Engineer: The target is structural protein P5 from Gammaproteobacteria, possibly just one domain of it: MLHKAKQYTNLPRGIRNNNPLNIRENAGTDYQWEGERIKDDDPEFEEFTNPVYGIRAGARVLASYRRRGVVTLGDIIATWAPPTENDTESYINGVAQATGLQPYNTVEPNHYPALIAAMIRHENGIQPYSMELIRTGVALA

The starting design is a 74-residue minibinder: MLESMTNEELVELARRPDQARAVAEVFLDRLEAASRGEGSSPDAVLSYLAGALVASGREFRFEEDEDGLSVRIR

The predicted pose of the binder on its target:
Amino acid sequence: MLHKAKQYTNLPRGIRNNNPLNIRENAGTDYQWEGERIKDDDPEFEEFTNPVYGIRAGARVLASYRRRGVVTLGDIIATWAPPTENDTESYINGVAQATGLQPYNTVEPNHYPALIAAMIRHENGIQPYSMELIRTGVALA
Amino acid sequence: MLESMTNEELVELARRPDQARAVAEVFLDRLEAASRGEGSSPDAVLSYLAGALVASGREFRFEEDEDGLSVRIR
């Protein structure tokens, strides 16, 4: 146990779990996620031993979307965070502003690092990872 | 001694796995200070801490309660 950074009490769950894109644990999905998971009391979301594996998982989901023809920024985010359970328009607008892409633009794989950085900020309220780490996780996908 | 190193120097030192705990302790001190408005923003310090832990190749998990944030390193 390391000492505590007192007064810092707002660490988002995704950052705590090394799962900054909030990849869900359930429904027989444990097969695809490499990287050792830390067991905890959060049964809804995956936990990774290192955020690079959480980022890789997100990149693999984006690659799966691309294979299924889900390729525009707007369609990607609407699939990731459906409007029935999210403020998807706000999410799309925030990611579009952060990436410089329009919702109707096709997202190519070389956009994934910037897209993932923007999604991490939206999911967690902060984006604490270097772009080097994000690019590494994407490259491992 | 580590307390005088720059954030960038600390991240580089953390590439040595046996230094990961010592480096993380310094970043936790800096995060606490940042949370009180001293020095860099809390987001910036958290980014360096995460970067150092990743660079170390060690397994880690953030742990948080009502009193603050810590890290478990395995």

Where do they meet?

Analyst: The binder's second helix lies along the target's N-terminal loop, and its third helix reaches the target loop around Pro128. Its first strand runs past target Arg16 and Thr49, while its second pairs with the N-terminal loop's backbone. All structures and binding effects here are computed predictions, not measurements.

Engineer: Binder Asp65, in a loop, forms a salt bridge with target Lys4. Does proline in place of Asp65 cost us anything in binding?

Analyst: No cost; predicted binding holds. Proline only grazes Lys4, but binder Arg61 gains a salt bridge with target Asp41, so shifts elsewhere may compensate. The starting design remains the current lead.

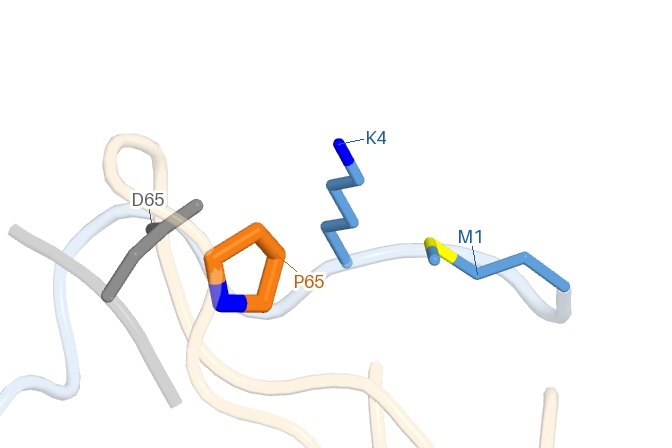
Proline (orange) in place of binder Asp65 (gray), with target Met1 and Lys4 in blue. Here and below, any dashes link polar atoms that lie close in one sampled model; the text counts only contacts that most of the models share.

Engineer: Binder Glu64, on the first strand, rests against target Thr9 and Leu11 and hydrogen-bonds to the backbone of Asn10 and Leu11. Is the interaction likely to be reinforced by serine in place of Glu64?

Analyst: Yes, it is predicted to be reinforced, and this mutant becomes the current lead. Serine hydrogen-bonds to the target's Thr9 backbone and touches Arg16. A small polar group probably fits more easily beside this loop.

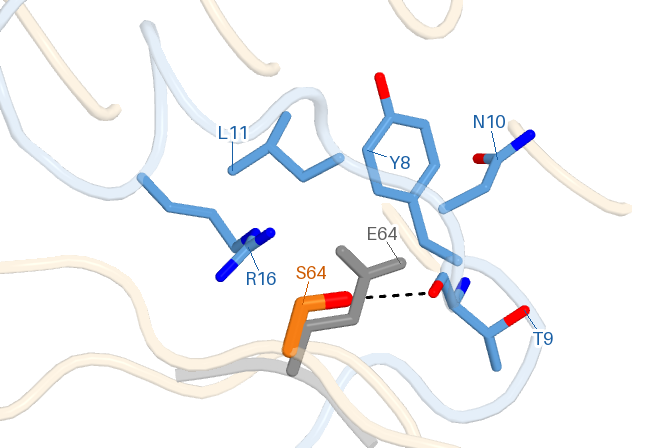
Serine in place of binder Glu64, near target Thr9, Leu11 and Arg16.

Engineer: In the binder, third-helix Leu46 touches target Leu11 and Pro128, while first-strand Glu63 has no lasting contact. Tighter or looser after phenylalanine in place of Leu46 and lysine in place of Glu63?

Analyst: Looser, as modelled. The ring also reaches target Tyr8, Ile15 and Ile126, but other binder residues lose their packing against Ile15, Val52 and Tyr129. Its bulk may displace them, though the charge reversal could also contribute.

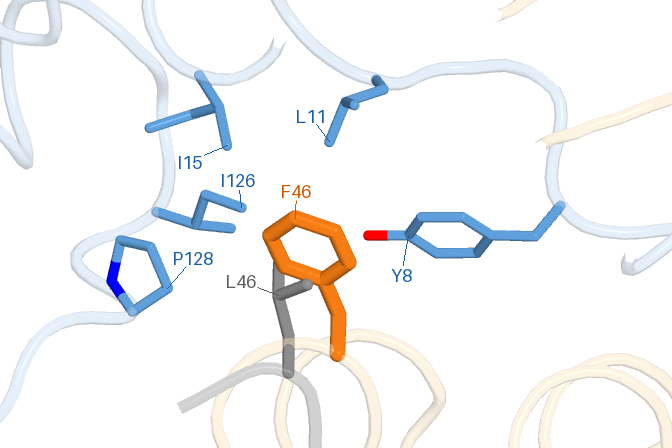
Phenylalanine in place of binder Leu46, among target Tyr8, Leu11, Ile15, Ile126 and Pro128.

Engineer: Binder Glu32, on the second helix, lies against target Ala5, Lys6 and Gln7, hydrogen-bonding to the backbone of Lys6 and Gln7. True or false: with tyrosine in place of Glu32, the mutant binds less tightly than the current lead.

Analyst: True, far less tightly by prediction. No reliable bound arrangement emerges. Plausibly, a bulky ring cannot stand in for a carboxylate accepting hydrogen bonds from backbone amides.

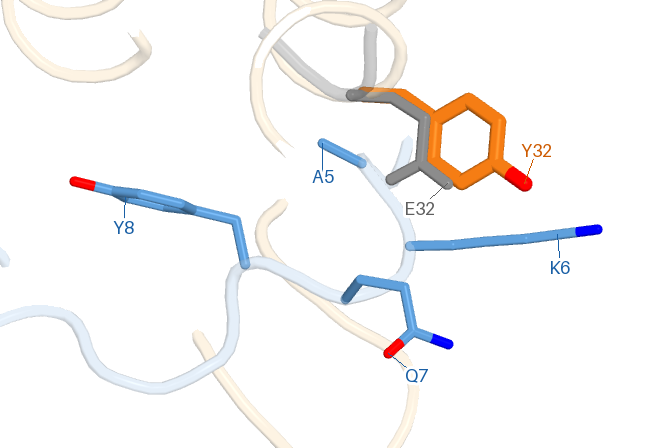
Tyrosine in place of binder Glu32, beside target Ala5 through Tyr8.

Engineer: Binder Phe60, on the first strand, sits against target Asn50 and Pro51, and its backbone bonds to Asn18 and Thr49. Classify leucine in place of Phe60 as affinity-enhancing, affinity-reducing or neutral.

Analyst: Affinity-reducing, by a large computed margin. The binder's placement becomes uncertain. Leucine is still hydrophobic, so the broad, flat ring may be what seats this strand against the target.

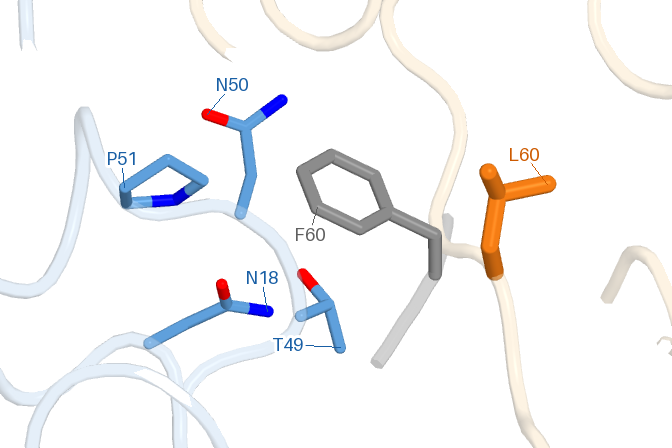
Leucine in place of binder Phe60, laid onto the earlier design's pose near target Asn18, Thr49, Asn50 and Pro51.

Engineer: Binder Asp29, on the second helix, hydrogen-bonds to target His3. Binder Phe62, on the first strand, contacts target Leu11, Ile15 and Arg16, pairing backbones with Arg16. How would binding shift with histidine in place of Asp29 and threonine in place of Phe62?

Analyst: It is expected to weaken. Histidine touches His3 without the hydrogen bond, and threonine keeps only Leu11. Lost hydrophobic cover and strand pairing may outweigh new contacts along the second helix, but neither change is tested alone.

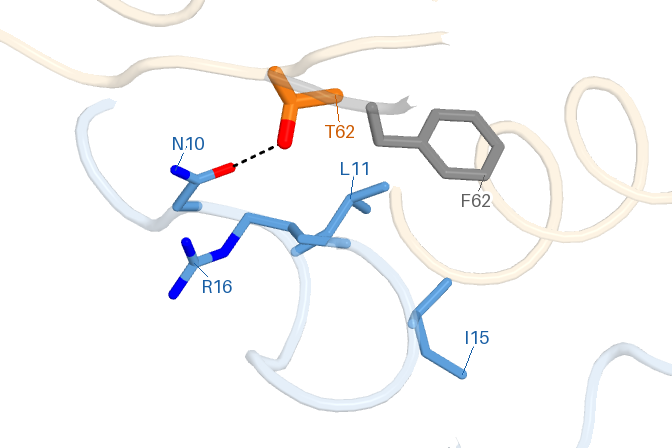
Threonine in place of binder Phe62, near target Leu11, Ile15 and Arg16.

Engineer: The current lead's Ser64 bonds to the target's Thr9 backbone and touches Arg16. Does tyrosine in place of Ser64 cost us anything?

Analyst: Yes, much of the predicted binding is lost. The complex has no dependable geometry, perhaps because the ring finds no room between the binder strand and the target loop.

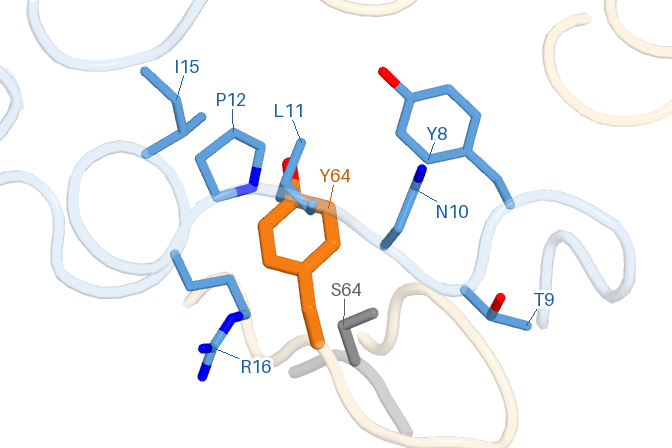
Tyrosine in place of binder Ser64, overlaid on the earlier design's pose near target Thr9, Leu11 and Arg16.

Engineer: Binder Gly68, in a loop, brushes target Ala5, Lys6, Tyr8 and Thr9. Is serine in place of Gly68 likely to reinforce the interaction?

Analyst: No, it is predicted to undermine it severely, leaving no convincing docked structure. Glycine may permit a close approach or a backbone turn that even a small side chain disfavors.

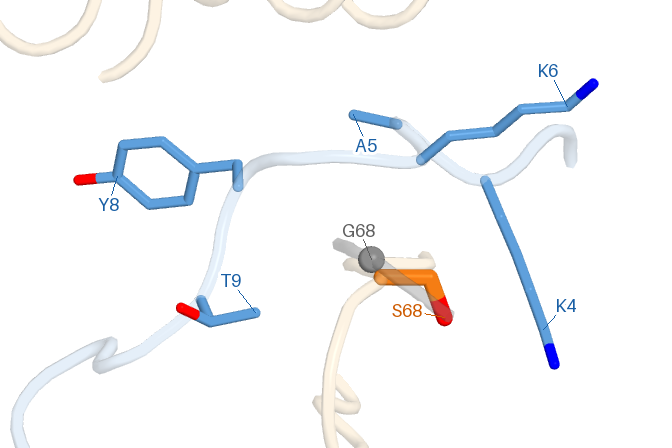
Serine in place of binder Gly68, near target Ala5, Lys6, Tyr8 and Thr9.

Engineer: Binder Arg61, on the first strand, makes a salt bridge with target Glu47. Tighter or looser after methionine in place of Arg61?

Analyst: Looser, by prediction. Methionine leans on target Ile38, which apparently does not repay the lost charge pair.

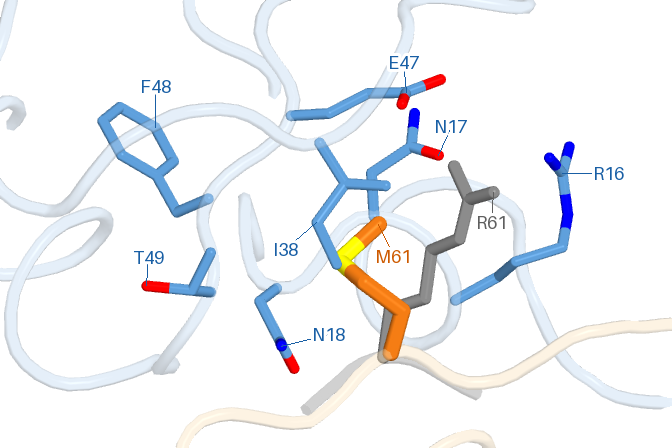
Methionine in place of binder Arg61, near target Ile38 and Glu47.

Engineer: Binder Glu32 holds the target backbone at Lys6 and Gln7, while binder Asp43, on the third helix, scarcely reaches target Arg121 and Ile126. True or false: aspartate in place of Glu32, with glutamate in place of Asp43, loosens binding.

Analyst: False; modelled binding is far tighter, and both changes join Ser64 in the current lead. Asp32 keeps the same contacts with a shorter side chain. Glu43 forms a salt bridge with target Arg121, rests on Ile126 and Gln127, and bonds to the Gln127 backbone. Longer reach at 43 and less flexibility at 32 could both help; their shares cannot be separated.

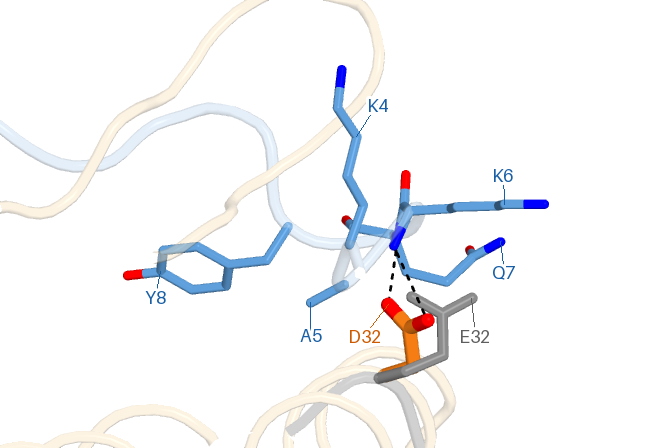
Aspartate in place of binder Glu32, beside target Ala5, Lys6 and Gln7.

Engineer: Binder Val54, on the third helix, touches target Pro51, Val52 and Leu133. Binder Glu59, on the first strand, touches target Thr49 and the like-charged Glu36. How would you classify tyrosine in place of Val54 with asparagine in place of Glu59?

Analyst: Strongly affinity-reducing, as computed. Asparagine removes the like-charge pairing and hydrogen-bonds to Thr49, while tyrosine keeps Val52 and Leu133 but loses Pro51. The ring may be too large for this patch, though either change could be responsible.

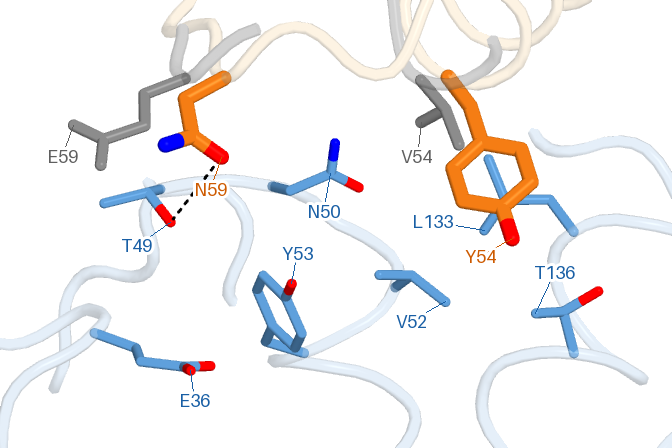
Tyrosine in place of binder Val54 and asparagine in place of Glu59, near target Glu36, Thr49, Val52 and Leu133.

Engineer: Binder Ser35, on the second helix, touches target Gln7, and binder Glu43 engages target Arg121, Ile126 and Gln127. How would binding shift with phenylalanine in place of Ser35 and threonine in place of Glu43?

Analyst: It is expected to weaken greatly. Phenylalanine meets target Gln7 and Tyr8, but binder Pro42 and Leu46 lose Tyr8. Threonine only skims target Gln127 and Pro128. The missing salt bridge and disturbed packing may both matter.

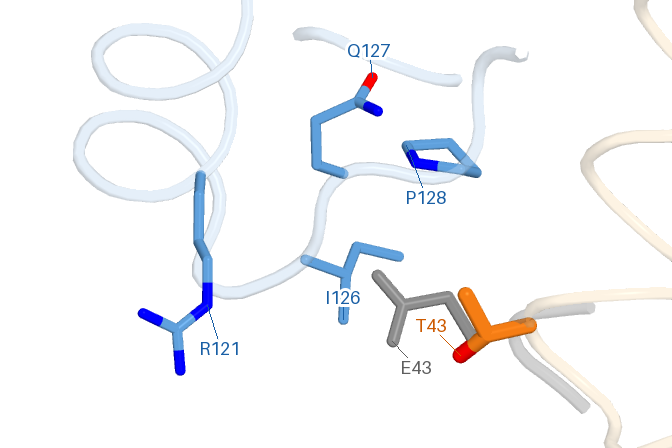
Threonine in place of binder Glu43, near target Arg121, Gln127 and Pro128.

Engineer: Binder Asp32 bonds to the target backbone at Lys6 and Gln7; binder Glu63 has no regular partner. Does methionine in place of Asp32, with aspartate in place of Glu63, cost us anything?

Analyst: Yes, predicted binding falls sharply. Methionine retains only target Ala5, and Asp63 hardly meets target Arg16. Losing the backbone hydrogen bonds is a plausible cause, although this mutant does not isolate it.

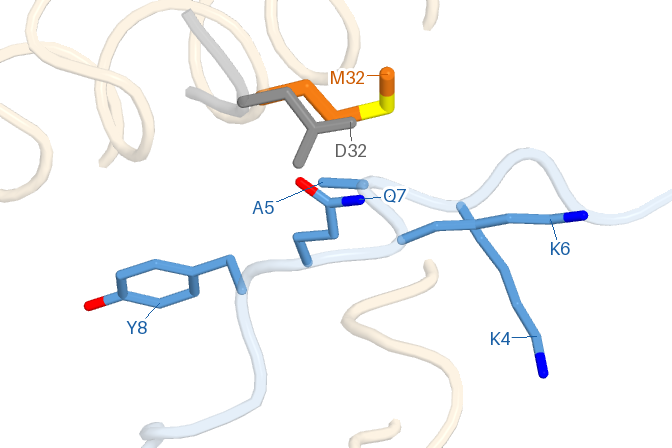
Methionine in place of binder Asp32, beside target Ala5, Lys6 and Gln7.

Engineer: Binder Leu28, on the second helix, lies against target His3 and Ala5. Is the interaction likely to be reinforced by isoleucine in place of Leu28?

Analyst: No, the prediction leaves it about as is, so the current lead keeps leucine. Isoleucine retains those contacts and adds target Lys4. Similar size and hydrophobicity probably let either serve.

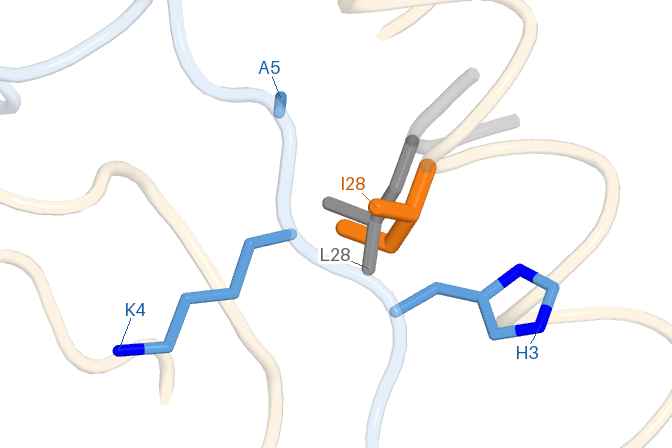
Isoleucine in place of binder Leu28, beside target His3, Lys4 and Ala5.

Engineer: Binder Arg21, on the second helix, has no persistent target contact in the current lead. Tighter or looser after glutamate in place of Arg21?

Analyst: Tighter, as modelled, and this mutant becomes the current lead. Glutamate just brushes target Met1, while binder Glu25 gains contact with Met1 and binder Val54 with target Asn50. These contacts hardly explain the gain; negative charge may suit the target's lysine-bearing N-terminal loop.

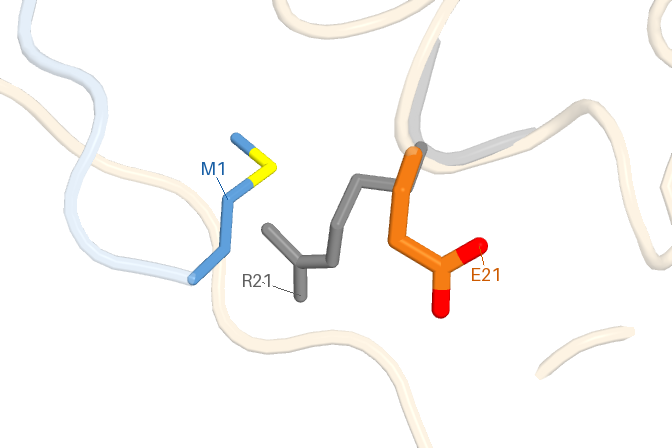
Glutamate in place of binder Arg21, near target Met1.

Engineer: Binder Asp32 still touches target Ala5 and bonds to the backbone of Lys6 and Gln7. True or false: with glutamine in place of Asp32, the mutant binds less tightly.

Analyst: True, and the predicted loss is large. Glutamine touches only Ala5, with the hydrogen bonds gone. Since the similarly sized glutamate makes those bonds, the negative charge seems to matter more than length.

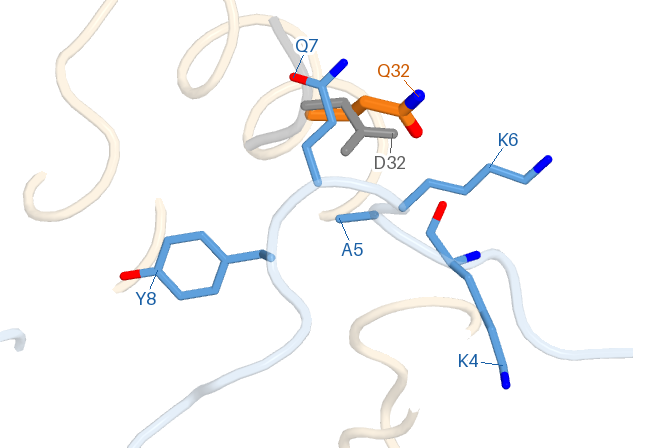
Glutamine in place of binder Asp32, beside target Ala5, Lys6 and Gln7.

Engineer: Binder Glu43 pairs with target Arg121 and contacts Ile126 and Gln127. Classify tryptophan in place of Glu43.

Analyst: Heavily affinity-reducing by prediction, with no trustworthy bound structure. Tryptophan cannot form the salt bridge and may also crowd the target loop.

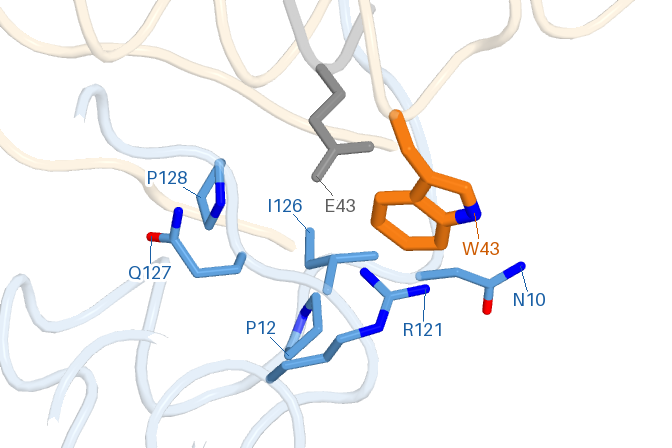
Tryptophan in place of binder Glu43, near target Arg121, Ile126 and Gln127.

Engineer: Binder Ser64 hydrogen-bonds to the backbone of target Thr9. How would binding shift if the binder took on tryptophan in place of Ser64?

Analyst: It is expected to weaken drastically, and the binder finds no clear position. As with tyrosine, the likely trouble is a large ring in a tight space.

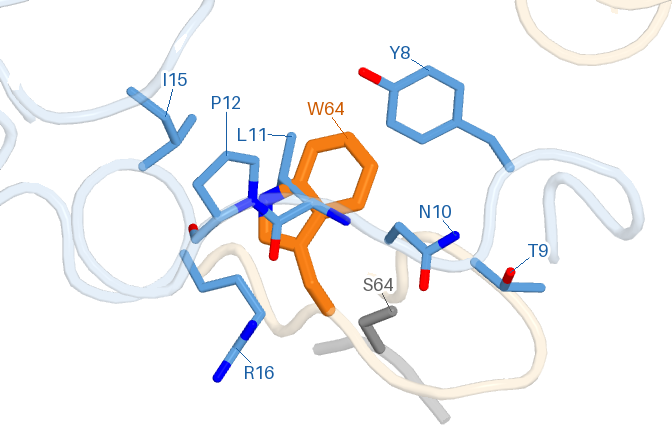
Tryptophan in place of binder Ser64, laid onto the earlier design's pose near target Thr9, Leu11 and Arg16.

Engineer: Which design comes out best overall?

Analyst: The one carrying Glu21, Asp32, Glu43 and Ser64. It is predicted to bind far better than the start, with a confidently modelled interface: MLESMTNEELVELARRPDQAEAVAEVFLDRLDAASRGEGSSPEAVLSYLAGALVASGREFRFESDEDGLSVRIR

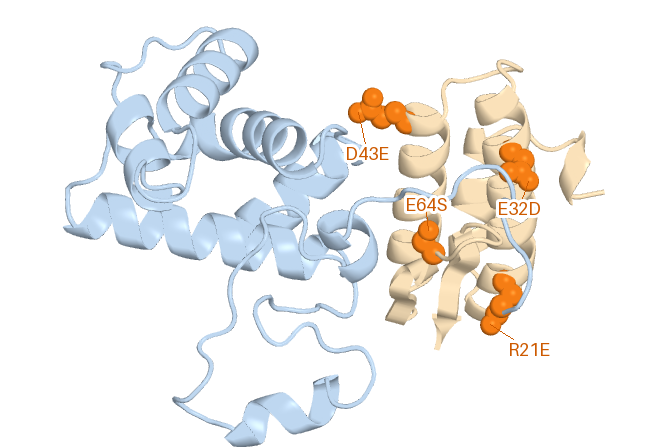
The whole final complex, with the target pale blue, the binder pale orange and side chains that differ from the start as orange spheres.

Engineer: What does this target want from a binder?

Analyst: The predictions favor well-placed carboxylates: one at binder position 32 for the backbone of target Lys6 and Gln7, and one at 43 long enough to reach target Arg121. Aspartate and glutamate, respectively, are the best pairing tried. They also favor binder Arg61 opposite target Glu47, and glutamate over arginine at binder position 21.

For packing, they favor keeping binder Phe60 against target Asn50 and Pro51, while leucine or isoleucine serves at binder position 28. Support for keeping binder Leu46, Val54 and Phe62 is less direct, since each changes only alongside another residue. Beside the target's N-terminal loop, the binder does best with small residues, serine at 64 and glycine at 68. The predictions argue against neutral replacements at binder positions 32, 43 and 61, and against aromatic rings at 32, 43 and 64.